Side-chain changes in a minibinder against a putative deoxyribonucleotidase

A histidine sits on a loop near a β-strand in this site on a putative 5'(3')-deoxyribonucleotidase from Pseudomonadota. The structures here are computed, and each change is judged from a prediction of the interface, with nothing measured.

Target sequence: MARRVFVDMDGVIVDFAAYMQSSGLTAAEIKRQPGAYLAMPPIDGALEAVRSVVDLGFEVWIATKPPTGIAYAYADKAAWIFQHLPELERRLIITHDKGLLGDAGDYLCDDRPHRANCANFPGTLLAFVDGFHWPQALAVLRGVKQAE

Starting binder, 65 residues: FEPLPLTDAERDLLRRIVAAANAAGRPAAPTVIIPRLDGVPITHRFNAEKNEYEQIANRTREVER

Here is the predicted structure of the unmutated complex.
Amino acid sequence: MARRVFVDMDGVIVDFAAYMQSSGLTAAEIKRQPGAYLAMPPIDGALEAVRSVVDLGFEVWIATKPPTGIAYAYADKAAWIFQHLPELERRLIITHDKGLLGDAGDYLCDDRPHRANCANFPGTLLAFVDGFHWPQALAVLRGVKQAE
Amino acid sequence: FEPLPLTDAERDLLRRIVAAANAAGRPAAPTVIIPRLDGVPITHRFNAEKNEYEQIANRTREVER
Repeated sequence: MARRVFVDMDGVIVDFAAYMQSSGLTAAEIKRQPGAYLAMPPIDGALEAVRSVVDLGFEVWIATKPPTGIAYAYADKAAWIFQHLPELERRLIITHDKGLLGDAGDYLCDDRPHRANCANFPGTLLAFVDGFHWPQALAVLRGVKQAE
Repeated sequence: FEPLPLTDAERDLLRRIVAAANAAGRPAAPTVIIPRLDGVPITHRFNAEKNEYEQIANRTREVER
């Protein structure tokens, strides 16, 4: 039975920080700019890492919280997945509450575990103190599969 | 089982999860793994009696203590 891995977008596969740097916009300005979330580059190595999680045999879902009430951000985040990870186009979850997802055997990859109600997630949270790092996250997930 | 010392940043990360759960009127739910860049990942389970996370053995099998 495949365990699920829920993967956040911003700071995990989407390089929000790089876009802030290149655009010169603050986070608040970006939230108000149609198309900004679609324009953000992938984090270096993150697309390959997500595909590696799939190859390990996990059922992978994207789980993301857009800025509340900004409808084009919802669409831009969906379009980002369609462009960069089209194999996951039917595995996208847009939610304001990540505690509604999963069960005790599942994993959540998120760089801000105090947000989006991650504290109510029933499974295992992969959390980093200095931003999300895919090599270490993959090492954990490989270990899970080796123990199965 | 010998718990590893946590850095201030790691303790703060766990406290923020607890604070978020308590603000919602609930105990924290997830098991938390904190991978380290140059060390062994540290697995934590929430202790509702103490309202804090505590380390558990780094085992990948189905039943751990």

At the start, the binder's first helix lies across the target's His114, Pro113 and Val129. Its first strand pairs with the target backbone from Gly123 to Ala127, with a loop at either end. The starting design is the current lead until a variant replaces it.

Trial 1. With p.Arg26Pro tried, predicted binding to the target drops sharply. Binder Arg26, in the loop after the helix, rests against target Asn120, whereas the proline variant has no reliable placement. Proline removes a long side chain and restricts the backbone, and either could unsettle this loop.

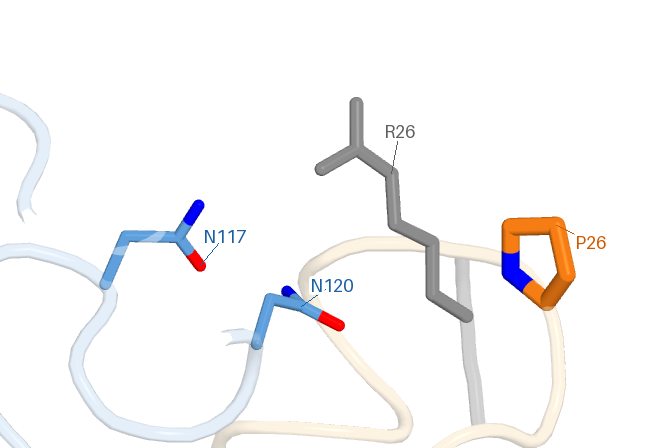
The p.Arg26Pro change near target Asn117 and Asn120, with the old side chain gray, the new one orange and target residues blue. In every panel, a dashed line is a polar contact in that particular model; the description keeps to bonds found in a majority of the models.

Trial 2. Relative to the current lead, p.Ile17His/p.Ala29Lys greatly weakens the modelled association, and no dependable complex emerges. Binder Ile17 lies against target Pro113 and Ala119, while the binder's loop residue Ala29 forms a backbone hydrogen bond with Ala119. Histidine brings polarity to a nonpolar patch and lysine adds bulk and charge, but their effects cannot be separated.

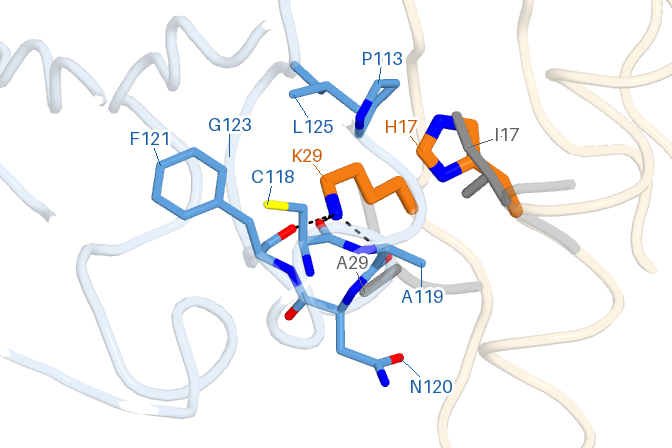
The p.Ile17His/p.Ala29Lys changes near target Pro113, Ala119, Asn120 and Leu125.

Trial 3. The p.Pro30Trp substitution severely reduces predicted affinity. Binder Pro30, just before the first strand, nestles against target Ala119 and Leu125. With tryptophan the binding position becomes uncertain, perhaps because the large indole cannot fit where the two backbones converge.

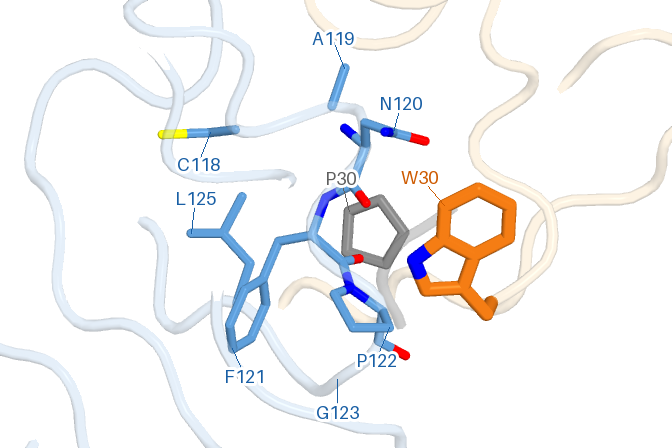
The p.Pro30Trp variant laid onto the earlier pose, near target Ala119, Pro122, Gly123 and Leu125.

Trial 4. Where p.Ile34Leu is made, the binder's computed affinity slips. Ile34, in the binder's first strand, only grazes target Ala127. The variant docks differently, with Leu34 brushing target Tyr74 and His96. So faint an original contact does not explain the loss, though β-branched isoleucine may support the strand better.

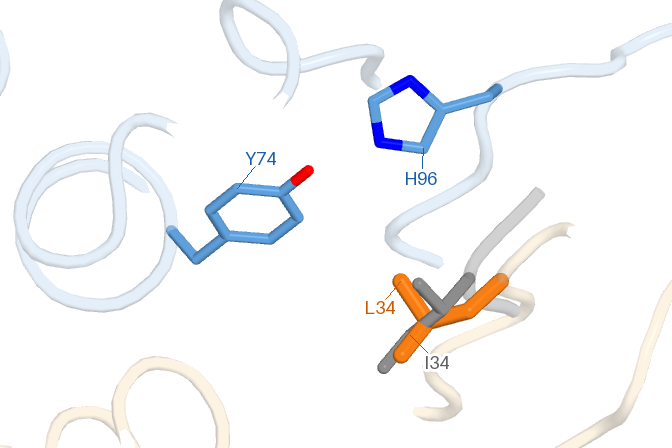
The p.Ile34Leu change near target Tyr74 and His96, with the old binder laid onto the new pose.

Trial 5. On trying p.Leu37Ser, binding falls in the model. Binder Leu37, in the loop after the strand, leans on target His133 and Gln136, while serine scarcely reaches Gln136. The smaller, polar side chain probably covers too little of this surface.

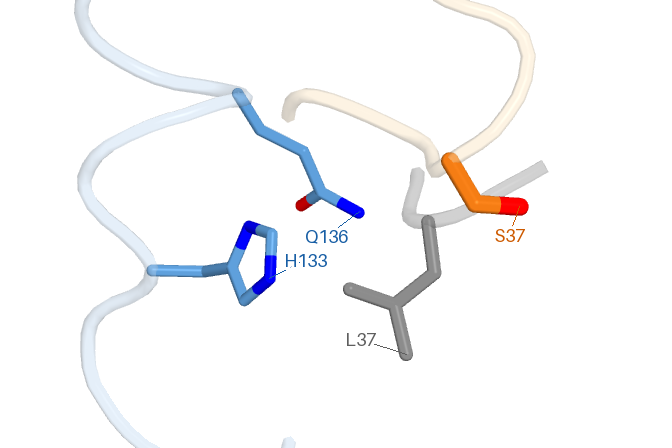
The p.Leu37Ser change beside target His133 and Gln136.

Trial 6. Compared with the current lead, p.Arg16Phe strengthens the predicted association. Arg16, on the binder's helix, lies against target His114 and hydrogen bonds to it. Phenylalanine keeps only the packing, so an aromatic face may suit the imidazole better than a flexible, charged chain does. Elsewhere, binder Ile17 reaches target Leu125, binder Ala21 meets target Ala119, and binder Arg26 forms a salt bridge with target Asp97. Some packing by binder Leu13, Ala29 and Pro30 is lost. This variant becomes the current lead.

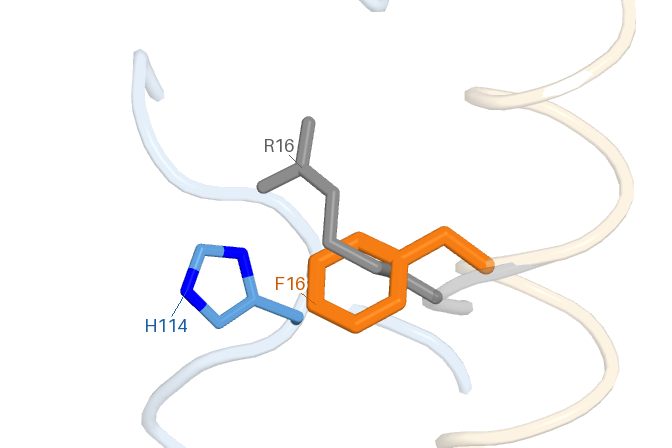
The p.Arg16Phe change beside target His114.

Trial 7. The p.Ala21Asn substitution strongly reduces modelled affinity. Ala21, on the binder's helix, sits against target Ala119, and asparagine instead hydrogen bonds to that residue's backbone. Further along the helix, binder Ala9, Leu13 and Ile17 lose contact with target Val129, Phe128 and Pro113, respectively. The larger side chain may displace the helix at a cost the new bond cannot repay.

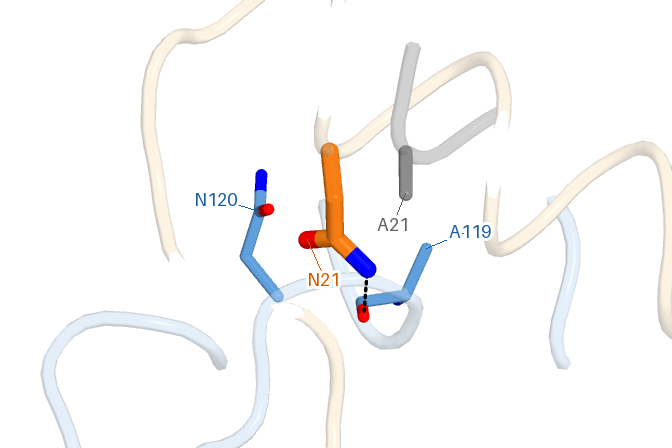
The p.Ala21Asn change near target Ala119 and Asn120.

Trial 8. Where p.Pro27Phe/p.Ile33Arg is made, expected affinity falls steeply. Binder loop position 27 keeps its backbone hydrogen bond to target Asn120. Strand position 33 still pairs with target Leu125 and Ala127 and touches Thr124 and Val140. Binder Leu13 trades target Phe128 for Pro113, and binder Arg26 loses its backbone bond to Asn120. These small shifts hardly explain so large a loss. A charge beside Val140 or a loop loosened without proline could each contribute.

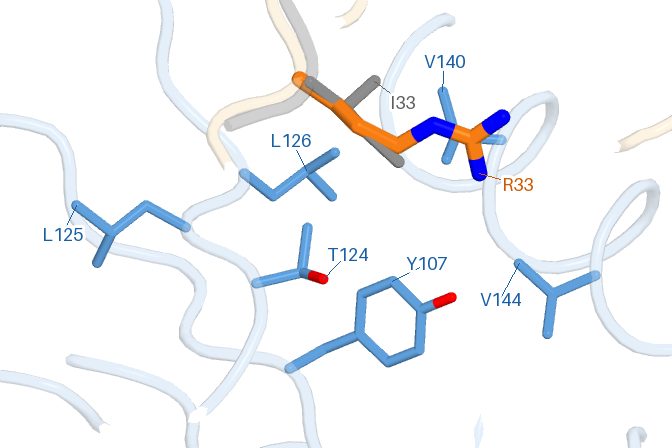
The p.Ile33Arg change near target Thr124, Leu125, Leu126 and Val140.

Trial 9. With p.Ala24Pro/p.Leu37Thr tried, predicted binding drops heavily, leaving no trustworthy pose. In the current lead, Ala24 at the end of the binder's helix skims target Asn117 and Asn120, and binder Leu37 contacts target Gln136. Proline may distort the helix, and threonine may cover too little, as serine seems to. Neither change is isolated.

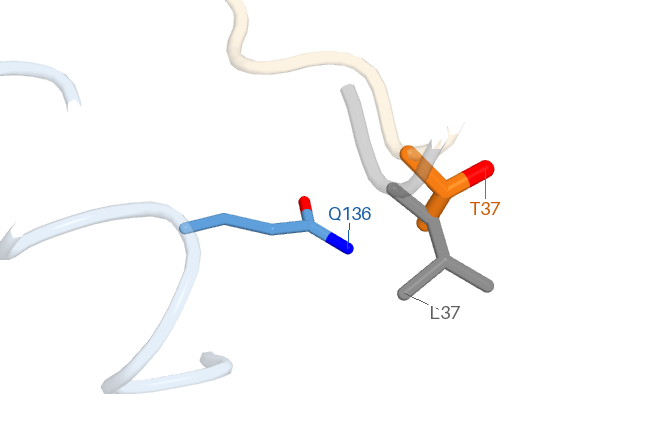
The p.Leu37Thr change beside target Gln136.

Trial 10. Relative to the current lead, p.Arg26Thr weakens the computed association. Binder Thr26 hydrogen bonds to target Asn120 but cannot replace arginine's salt bridge with target Asp97. The contacts gained by binder Ile17 and Ala21 in trial 6 also disappear, while some older ones return. Arginine's reach and charge appear to help seat both loop and helix.

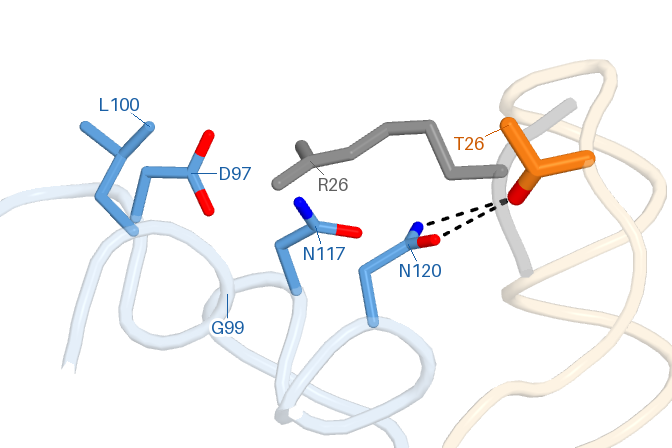
The p.Arg26Thr change near target Asp97, Asn117 and Asn120.

Trial 11. The p.Ala20Tyr substitution is roughly neutral for predicted affinity. Either residue at this position on the binder's helix rests on target His114, although with tyrosine, binder Ile17 and Val32 lose touch with target Leu125. There seems to be room for a second ring but no net benefit, and Ala20 stays.

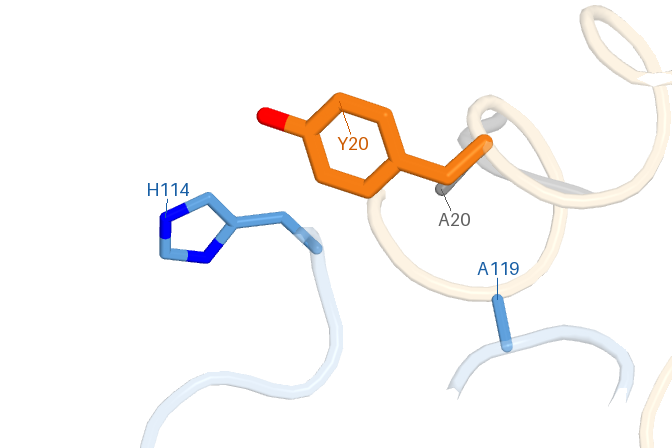
The p.Ala20Tyr change near target His114 and Ala119.

Trial 12. Where p.Phe16Gln/p.Arg26Val is made, modelled affinity plunges. Binder Gln16 makes only glancing contact with target His114. Binder Val26 still touches target Asn120 but lacks the salt bridge to Asp97. The binder shifts, losing contacts through its Ala21, Pro27 and Leu37. Weakening both anchors is a plausible cause, though the share of each is unknown.

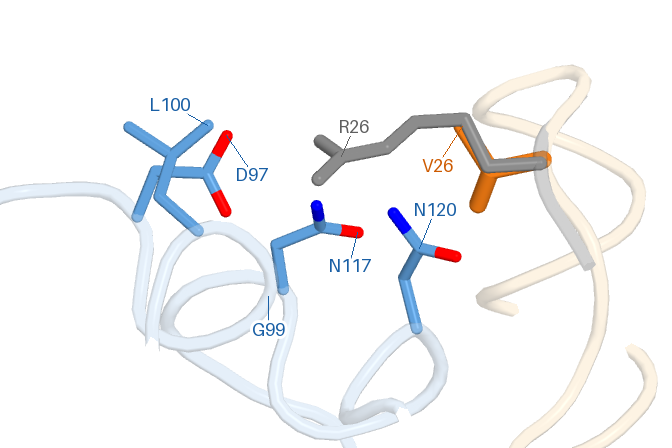
The p.Arg26Val change near target Asp97, Asn117 and Asn120.

Trial 13. On trying p.Leu13Tyr, predicted binding drops. Leu13, on the binder's helix, fits against target Ala127, Phe128 and Val129. Tyrosine reaches target Pro113 and hydrogen bonds to the backbone of target Asp111, but gives up Phe128, and binder Ala9 parts from Val129. The longer ring may prop the helix away from this nonpolar patch.

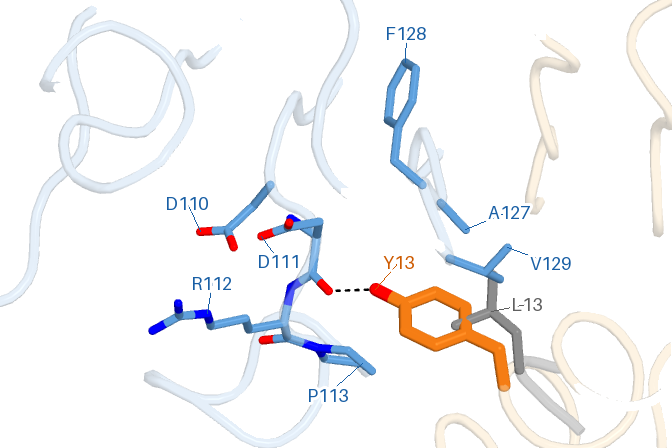
The p.Leu13Tyr change near target Asp111, Pro113, Ala127, Phe128 and Val129.

Trial 14. Against the current lead, p.Phe16Leu/p.Leu37Pro greatly weakens the expected association, with no credible docked arrangement. The binder loses both the ring that meets target His114 and the leucine that meets target Gln136. Proline may also strain the loop, so this trial cannot show whether leucine alone would serve at position 16.

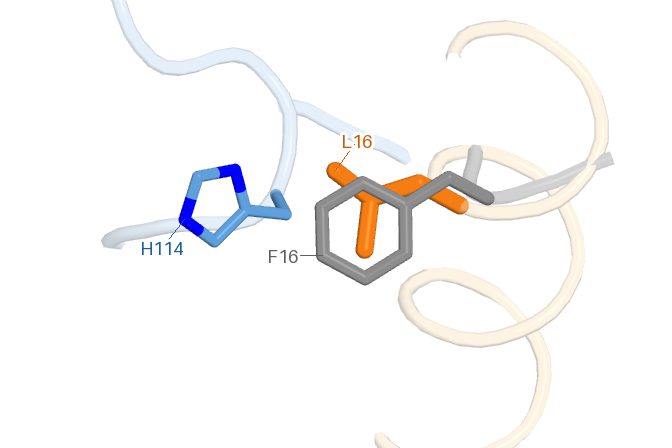
The p.Phe16Leu change beside target His114, with the variant laid onto the earlier pose.

Trial 15. The p.Asp38Ser/p.Pro41Gln substitutions enhance predicted affinity. Binder loop position 38 makes no lasting target contact with either residue, and position 41, in the second strand, touches target Val140 before and after. The differences lie elsewhere: binder Leu37 exchanges packing on target Gln136 for a backbone hydrogen bond, and binder Arg61 settles against target Ala139 and Gly143. Removing a charge or a proline may let this region adjust, but neither can be credited alone. Both changes pass into the current lead.

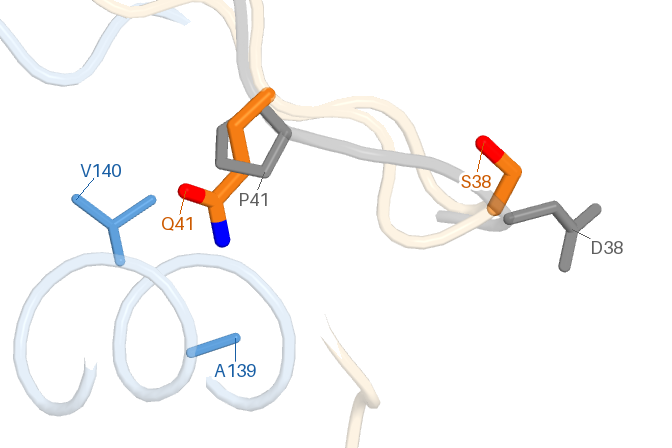
The p.Asp38Ser/p.Pro41Gln changes near target Ala139 and Val140.

Trial 16. Where p.Pro30Asp is made, computed affinity is about preserved. Binder Pro30 now lies against target Pro122 and Gly123, and aspartate replaces that packing with a backbone hydrogen bond to Gly123. Given the tryptophan result, size may matter more here than polarity. Pro30 is retained.

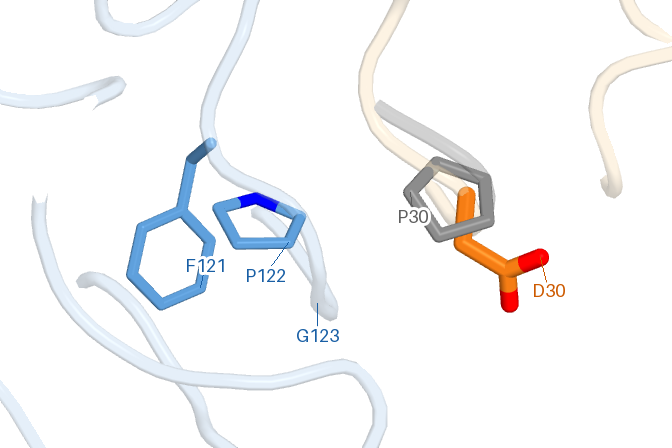
The p.Pro30Asp change near target Phe121, Pro122 and Gly123.

The best design overall is the trial 15 variant, carrying p.Arg16Phe/p.Asp38Ser/p.Pro41Gln. Its interface is confidently modelled, and its predicted binding is much better than that of the starting design.

Final binder: FEPLPLTDAERDLLRFIVAAANAAGRPAAPTVIIPRLSGVQITHRFNAEKNEYEQIANRTREVER

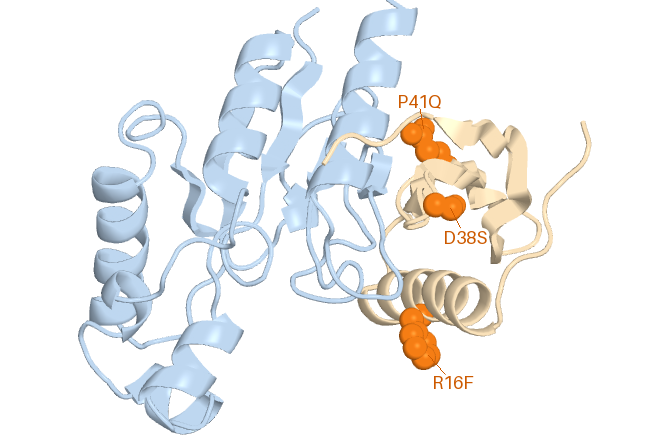
The whole final complex, with the target pale blue, the binder pale orange and the side chains that differ from the start as orange spheres.

For this target, the predictions favor a binder strand that pairs, through Thr31 and Ile33, with the backbone of target Leu125 and Ala127, alongside a closely seated helix. On that helix they favor phenylalanine at 16 against target His114, leucine at 13 against target Ala127 to Val129, and small alanine at 21 against target Ala119. The nonpolar Ile17 and Ile33 of the binder are worth keeping, although each is changed only as part of a pair.

In the binder's loops, the predictions favor arginine at 26, reaching target Asp97 and Asn120, and leucine at 37, beside target His133 and Gln136. Binder Ser38 and Gln41 are favored together, in a design whose C-terminal end also meets the target, including a salt bridge from binder Glu64 to target Arg142. Binder position 20 tolerates tyrosine and position 30 tolerates aspartate.

The predictions disfavor tryptophan at 30, leucine at 34, proline or threonine at 26, and serine at 37. They also disfavor larger side chains at 13 and 21 that gain a hydrogen bond while disturbing the helix's packing.